# A minibinder along a strand edge of a mycobacterial PE PGRS protein

The binder covers an exposed β-strand edge, with the sheet face and loops beside it, on a PE PGRS family protein from Mycobacterium. The sequence used here may represent a single domain.

Target: MAVNPGGNVYVTNFGSGTVSVINPATNTVTGSPITIGNGPSGVAVSPVTGLVFVTNFDSNTVSVIDPNTNTVTGSIPVGTGAYGVAVNPGGNIYVTNQFSNTVSVIDPATNTVTGSPIPVGLDPTGVAVNPVTGVVYVTNSLDDTVSVITGEPARSVCSAAI

Starting binder, 65 residues: DDDDDDDDVTRHRYNGRDVKTFNLKAFKGMSPEEIVARLEEISEEFTDEYTIEVVLEIIEKFLKQ

Folding the sequences together gives this model.
Amino acid sequence: MAVNPGGNVYVTNFGSGTVSVINPATNTVTGSPITIGNGPSGVAVSPVTGLVFVTNFDSNTVSVIDPNTNTVTGSIPVGTGAYGVAVNPGGNIYVTNQFSNTVSVIDPATNTVTGSPIPVGLDPTGVAVNPVTGVVYVTNSLDDTVSVITGEPARSVCSAAI
Amino acid sequence: DDDDDDDDVTRHRYNGRDVKTFNLKAFKGMSPEEIVARLEEISEEFTDEYTIEVVLEIIEKFLKQ
């Protein structure tokens, strides 16, 4: 479940392969569920682009939803068992690949995977990003560990480079 | 001899990124204060109180399961 501040709430429906859109003012489902992919699990919203990213666990993809139309506008291949997704507001999007034991990094400018997947622990599922520092936290559910990823390259952050 | 906590944390560097992996079971039976002290000892990147609070929350949620 992910919330865009002042906007709709997006809820994944794993069994039906859809995403429901909830109007937060009425707490009611808005329109028909969005058909996206097999096994939608994680959902996150980019505050930079406004786009909604949904991991499809059984399809090994990330669906991109335009929040203004509530339609799927893209599908991004990632690793096997795409489960969690988190957005660094000033940087990249991170997706856990549960069965590949990796994290895919999506460039928000192109909505494509950039670089090779980052190895983590066994069966990564949860992911979160510190929006201030860009530090990424991944829960590895099979070996009961947490991976902490640092060193995301600065891209458009001018205060550090200029 | 091996009290420097190396067995609870693995570290590697990949494509300019640092990845540190912590064993959550190593925190069983610790108070929140003990967990924070361990995290500060292990990670130089945990100079940010916000980052420590996020990782502490993940650990506590796992331990409550």

All structures and binding outcomes described here are computational predictions, and none has been measured.

The binder's second strand extends the target's sheet: D18, K20, F22 and the loop residue L24 form backbone hydrogen bonds with target T150, V148, V146 and D144, respectively. On one side, binder H12, Y14 and R17 lie around the target's S116–P119 loop. On the other, two helices cover the sheet near target Y137 and V148. Each variant makes two replacements in the running best, initially the starting design.

## The pairing strand and its hairpin

N23A in the second strand, together with V55R in the second helix, ranks worse than the start. N23 only grazes target D144 and T145, while V55 rests against target Y137. A long, charged arginine may fit poorly where valine meets that ring, but the variant cannot be placed reliably on the target, so this remains a guess.

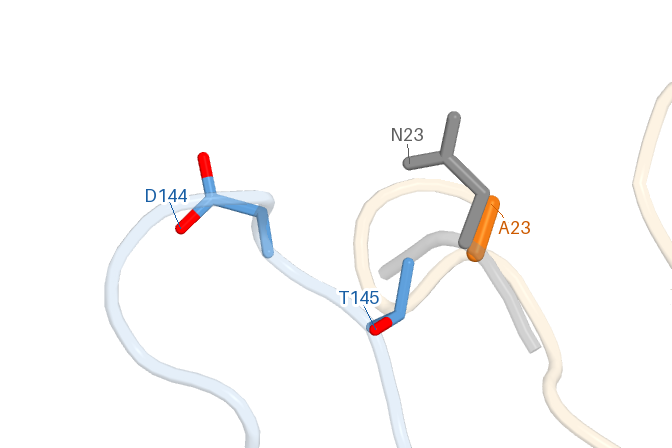
N23A beside target D144 and T145, with the old side chain in gray, the new one in orange and target residues in blue. Dashes in these pictures mark polar contacts in a single prediction; the discussion ignores those that don't recur across predictions.

V19F with N23L, both in the second strand, is expected to be a much weaker binder. V19 sits against target I149, where phenylalanine may be too bulky and rigid. Again the modelled complex is too uncertain to reveal new contacts, and the starting design stays.

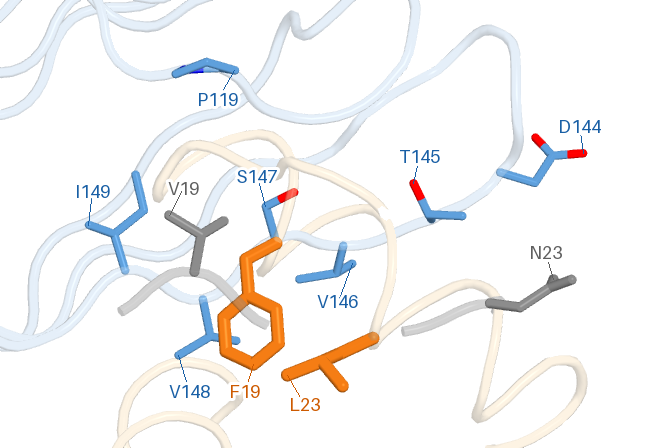
V19F and N23L laid onto the earlier design's pose, with target P119 and D144 through I149.

Y14H in the first strand and R17Y in the second together score above the start. Y14 lies against target S116, I118 and P119; histidine keeps the latter two contacts and adds hydrogen bonds to the S116 side chain and the backbone of S116 and P117. At binder position 17, tyrosine exchanges arginine's hydrogen bond to target Y94 for one to N92. It still touches target I118, I149 and E152, and adds packing against Y94, V105 and P153.

A small polar ring plausibly suits the loop's exposed backbone, and a larger one the partly hydrophobic patch beside it, although their contributions cannot be separated. Both replacements are carried forward.

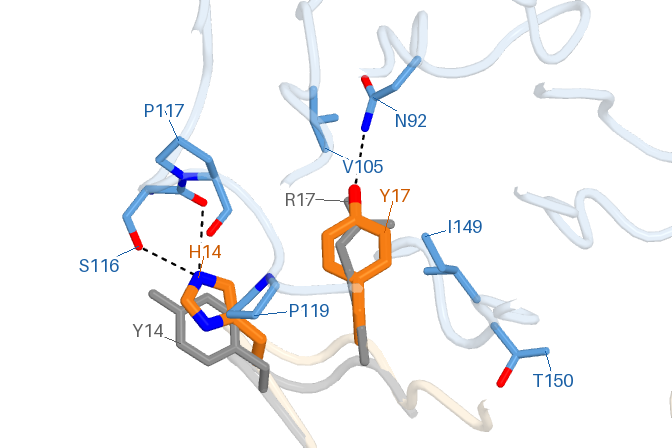
Y14H and R17Y among target N92, V105, S116, P117, P119, I149 and T150.

## The helices and the sheet edge

The helical replacements F46H and Y50T are predicted to be damaging. F46 leans on target V148, whereas histidine only brushes target N130 and T133. Threonine gives up Y50's contact with target N130, and binder T51 loses its hydrogen bond to target Y137. Shrinking two aromatic side chains at once may loosen the seating of the helices.

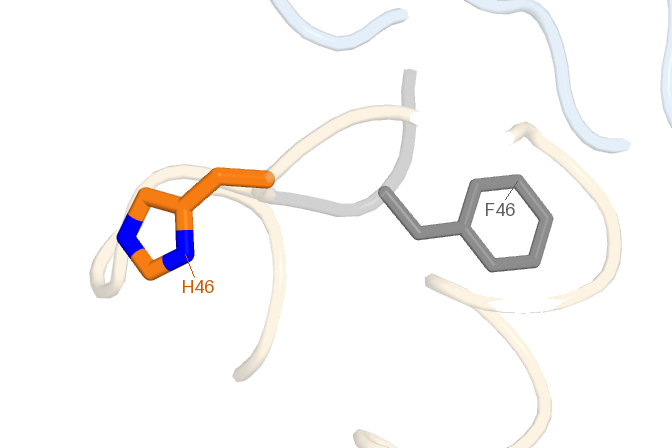
F46H, with the old binder laid onto the new pose and no target residue near enough to be drawn.

D18E with K20R, in the pairing strand, is predicted to be tolerated but brings no gain and is not kept. Both positions retain their charges and their backbone bonds to target T150 and V148, so the target probably sees much the same strand.

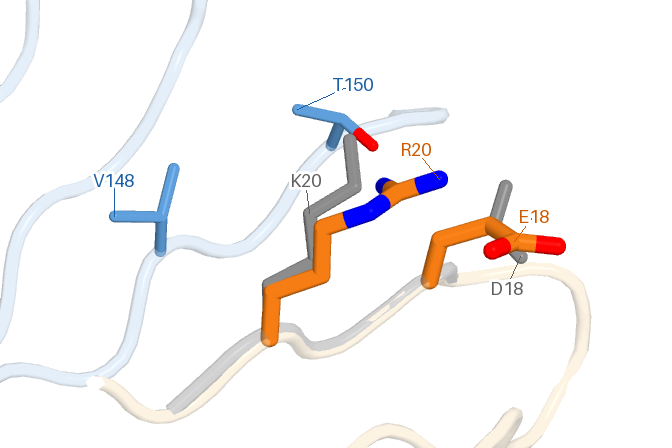
D18E and K20R opposite target T150 and V148.

V19M in that strand and K25Y in the following loop score below the running best. Methionine reaches beyond target I149 to I118 and V120, but binder H12 and H14 lose packing against target P119 and P117. Tyrosine still touches target D144 but cannot reproduce lysine's salt bridge. Crowding of the hairpin, loss of the charge pair or both could outweigh the added contacts.

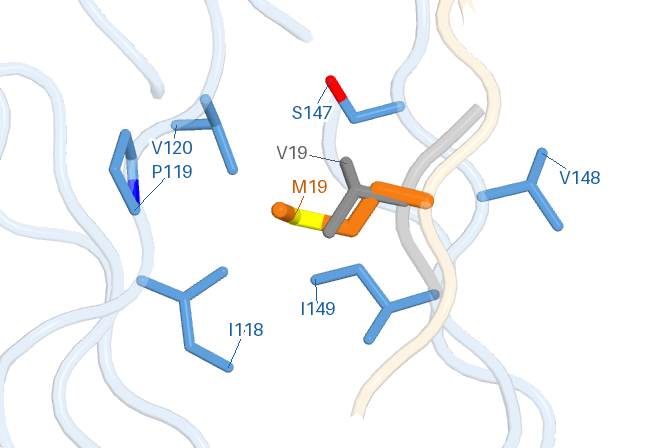
V19M between target I118–V120 and S147–I149.

## The strand's ends and the connecting loops

N23D with L24I, where the strand becomes a loop, ranks worse. Position 23 stays at the fringe of target D144 and T145, and isoleucine, like leucine, contacts target D144, T145 and V146. Binder F62 gains contacts with target N140 and S141, while T51 loses its bond to target Y137. The local contacts explain little, though a new negative charge near target D144 may be unfavorable.

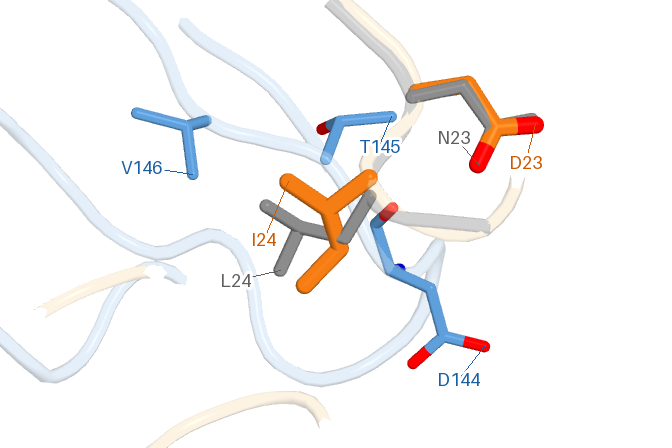
N23D and L24I alongside target D144, T145 and V146.

Combining D18T in the strand with L24H in the loop is expected to give a weaker binder. Both backbone pairings survive, but histidine keeps only target D144 of leucine's packing partners, leaving T145 and V146. Binder K25's salt bridge, F46's contact with target V148 and T51's bond to target Y137 also disappear. A polar ring may be a poor substitute for leucine against a valine.

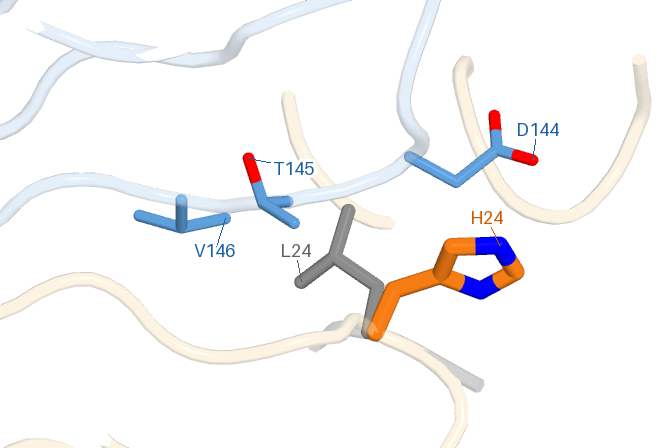
L24H next to target D144, T145 and V146.

E45F in the first helix and D48H in the loop after it are predicted to be damaging. E45 touches target T150, while phenylalanine finds no lasting partner. D48 hydrogen-bonds to target N130 and touches T133, while histidine lies against target V132 instead. Binder F46 and T51 suffer the same losses as in the previous variant, suggesting that this corner settles differently despite some new packing elsewhere.

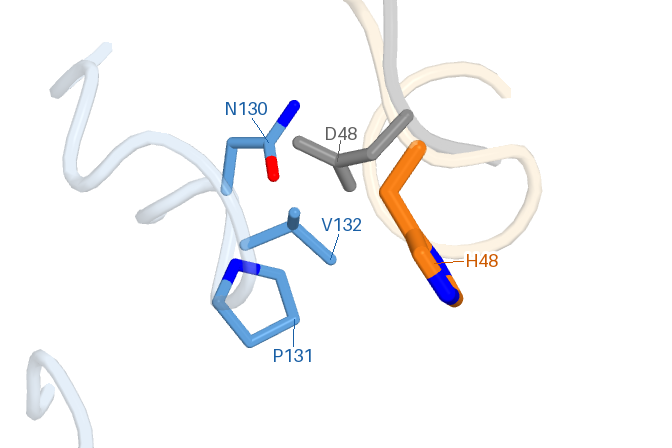
D48H near target N130, P131 and V132, with the old binder laid onto the new pose.

F22V with N23Q, at the strand's end, ranks level with the running best and is not retained. Valine preserves the backbone bond and packing with target V146 but no longer reaches V148, and glutamine stays peripheral. Binder L39, I42 and S43 now meet target Y137, V148 and V135, perhaps in compensation. K25's salt bridge and T51's bond to target Y137 vanish here too, so losing them does not always lower a design's rank.

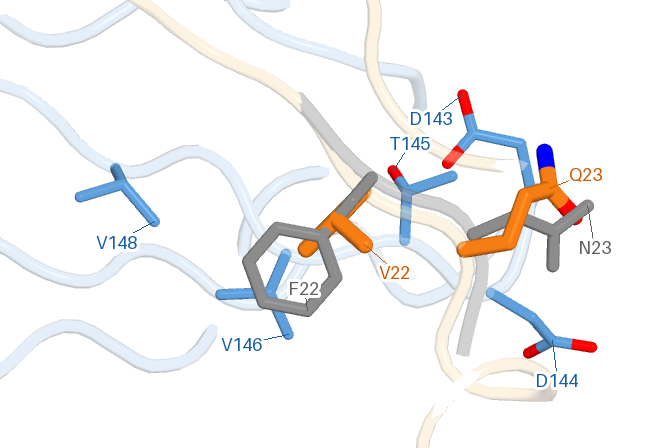
F22V and N23Q along target D143–V146 and V148.

K20E in the strand, paired with L24W in the loop, scores below the running best. Glutamate maintains the backbone bond to target V148. Tryptophan adds a hydrogen bond to the backbone of target D144 but loses leucine's contact with V146, and binder F62 trades target D144 for T139. The large indole may fit this corner poorly despite its extra bond.

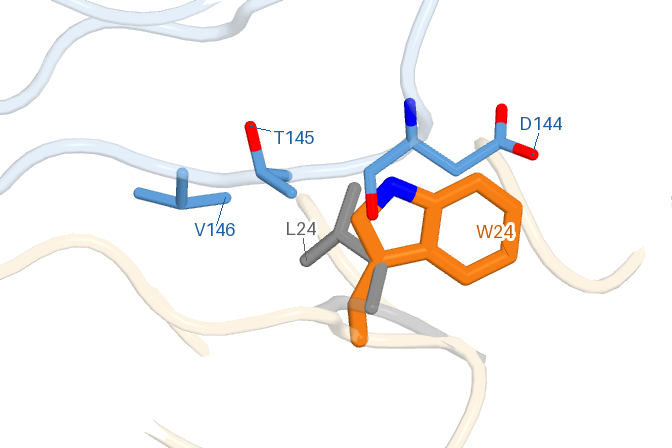
L24W with target D144, T145 and V146.

## The second helix and the sheet face

Y50Q and V55I, both in the second helix, are predicted to be neutral and are left behind. Glutamine loses tyrosine's contact with target N130, while isoleucine meets target Y137 as valine does. The binder's tyrosine appears dispensable, unless the two replacements offset each other.

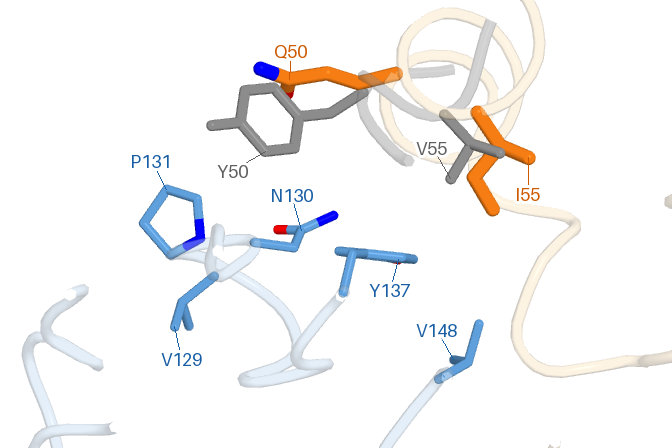
Y50Q and V55I near target V129–P131, Y137 and V148.

D18V with K20L, in the pairing strand, is expected to be a much stronger binder and becomes the running best. The contacts do not explain the gain: the backbone bonds to target T150 and V148 are unchanged, and binder F46 and V55 even lose their packing against target V148 and Y137. Valine favors β structure far more than aspartate does, and two nonpolar side chains may steady the strand in its pairing conformation. That would fit the lack of benefit from charged E18 and R20. Threonine also favors strands, but L24H may have masked any benefit from D18T.

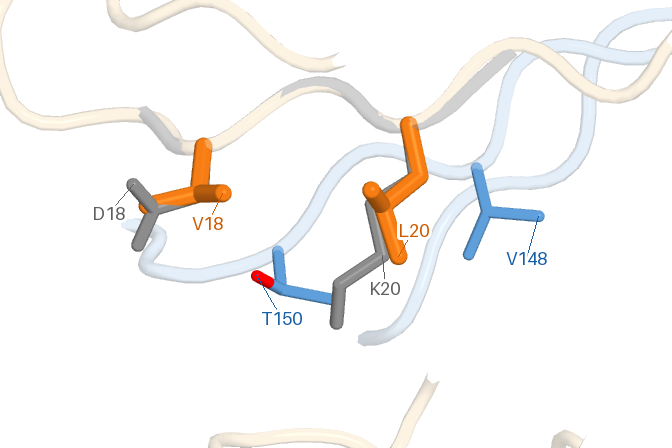
D18V and K20L across from target T150 and V148.

Y50E and V54P, in the second helix, are predicted to be advantageous, and both are carried forward. Y50 by now only skims the target, whereas glutamate rests against target T133. Proline retains valine's contact with target Y137. Binder T51 exchanges packing against that tyrosine for a backbone hydrogen bond to it and a contact with target V135, while binder N15 gains a hydrogen bond to target S116. Proline often disrupts helices, but near this helix's start it may reshape the approach to the sheet, and its ring suits an aromatic partner. Neither replacement can be credited alone.

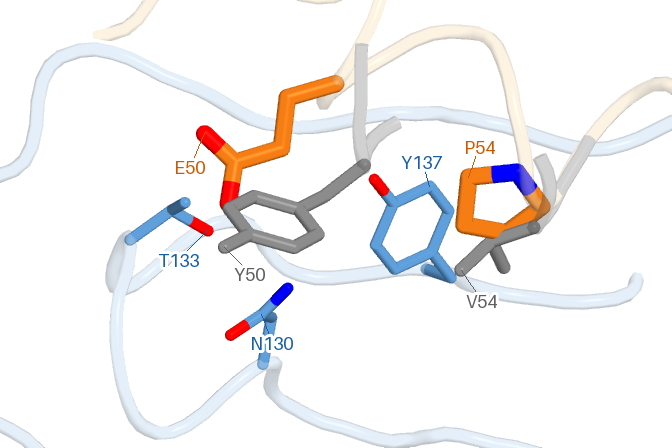
Y50E and V54P by target N130, T133 and Y137.

## Around target D144 and V146

T21I in the strand with L24E in the loop ranks far worse. Isoleucine keeps threonine's contact with target T145 and reaches V120, but lacks the hydroxyl that bonds to target S147. Glutamate loses leucine's contact with target V146 and puts a negative charge close to D144. The binder shifts, and V18 loses a backbone bond to target T150. Repulsion and the missing hydroxyl are both plausible causes.

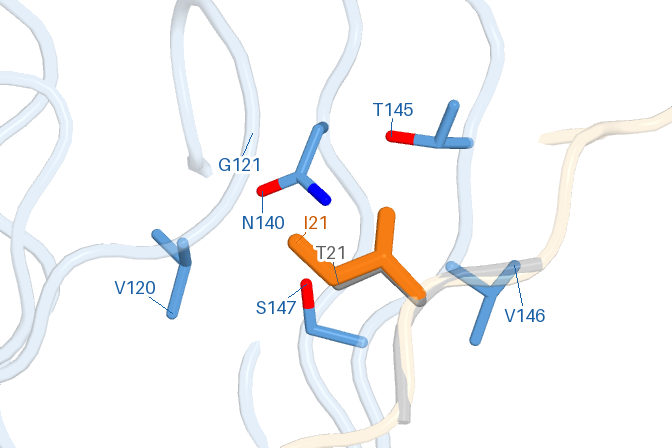
T21I among target V120, G121, N140 and T145–S147.

L20M in the strand and F62L late in the second helix score far below the running best. Methionine preserves the backbone pairing with target V148, while residue 62 moves from target D144 to T139. Despite added helix contacts with target Y137, binder N15 and V18 lose hydrogen bonds to target S116 and T150, and K25 leaves target D144. Such scattered changes suggest altered packing within the binder, which either replacement could cause.

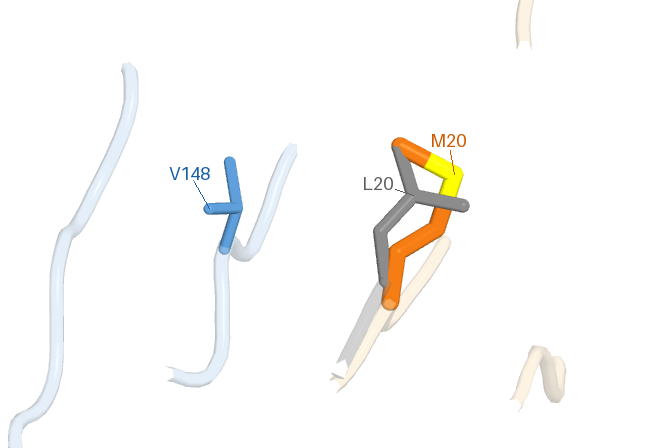
L20M beside target V148.

L24F in the loop with E50I in the second helix is predicted to be severely damaging. Phenylalanine keeps leucine's contacts and adds target T145, yet neighboring binder K25 loses touch with target D144. Isoleucine gives up glutamate's contact with target T133 and only grazes V148, while binder T51 leaves target V135. Extra bulk in the loop and a less well seated helix may both contribute.

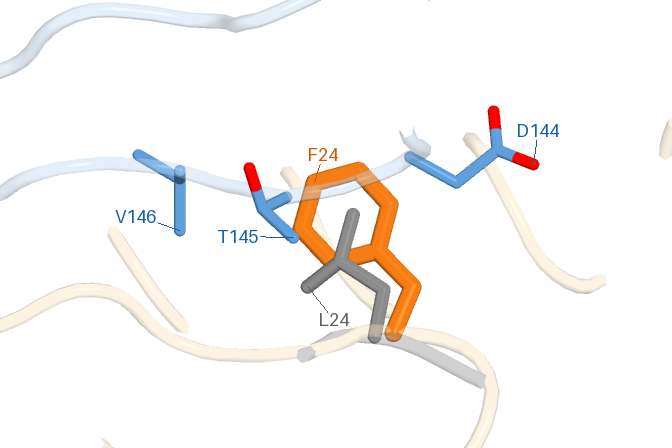
L24F against target D144, T145 and V146.

## The interface as a whole

The best design carries Y14H, R17Y, D18V, K20L, Y50E and V54P. It ranks far better than the start, and its interface is modelled with confidence.

Final binder: DDDDDDDDVTRHRHNGYVVLTFNLKAFKGMSPEEIVARLEEISEEFTDEETIEPVLEIIEKFLKQ

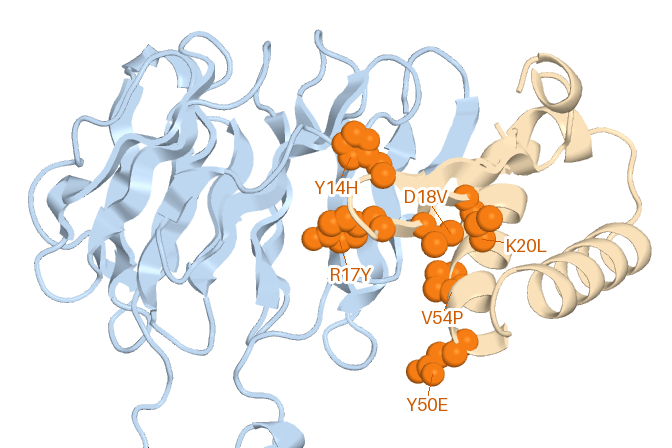
The final complex, with the target in pale blue, the binder in pale orange and side chains that differ from the start as orange spheres.

The predictions favor a binder strand paired with the target's D144–T150 edge, with nonpolar valine and leucine at binder positions 18 and 20, a compact V19 against target I149, and T21's hydroxyl facing target S147. In the hairpin, they favor a hydrogen-bonding histidine at 14 for the target's S116–P119 loop and tyrosine at 17 for the patch around target N92 and Y94. Over the sheet, they favor E50 and P54 together, with binder T51 and P54 meeting target Y137. Binder positions 22 and 55 accept some hydrophobic alternatives.

Near target D144 and V146, the predictions favor keeping binder L24 and F62. Every variant that replaces L24 ranks worse, although each also carries another replacement. With the same caution, they argue against acidic side chains beside target D144, bulkier ones at binder positions 19 and 24, and added contacts that come at the expense of the strand's backbone hydrogen bonds.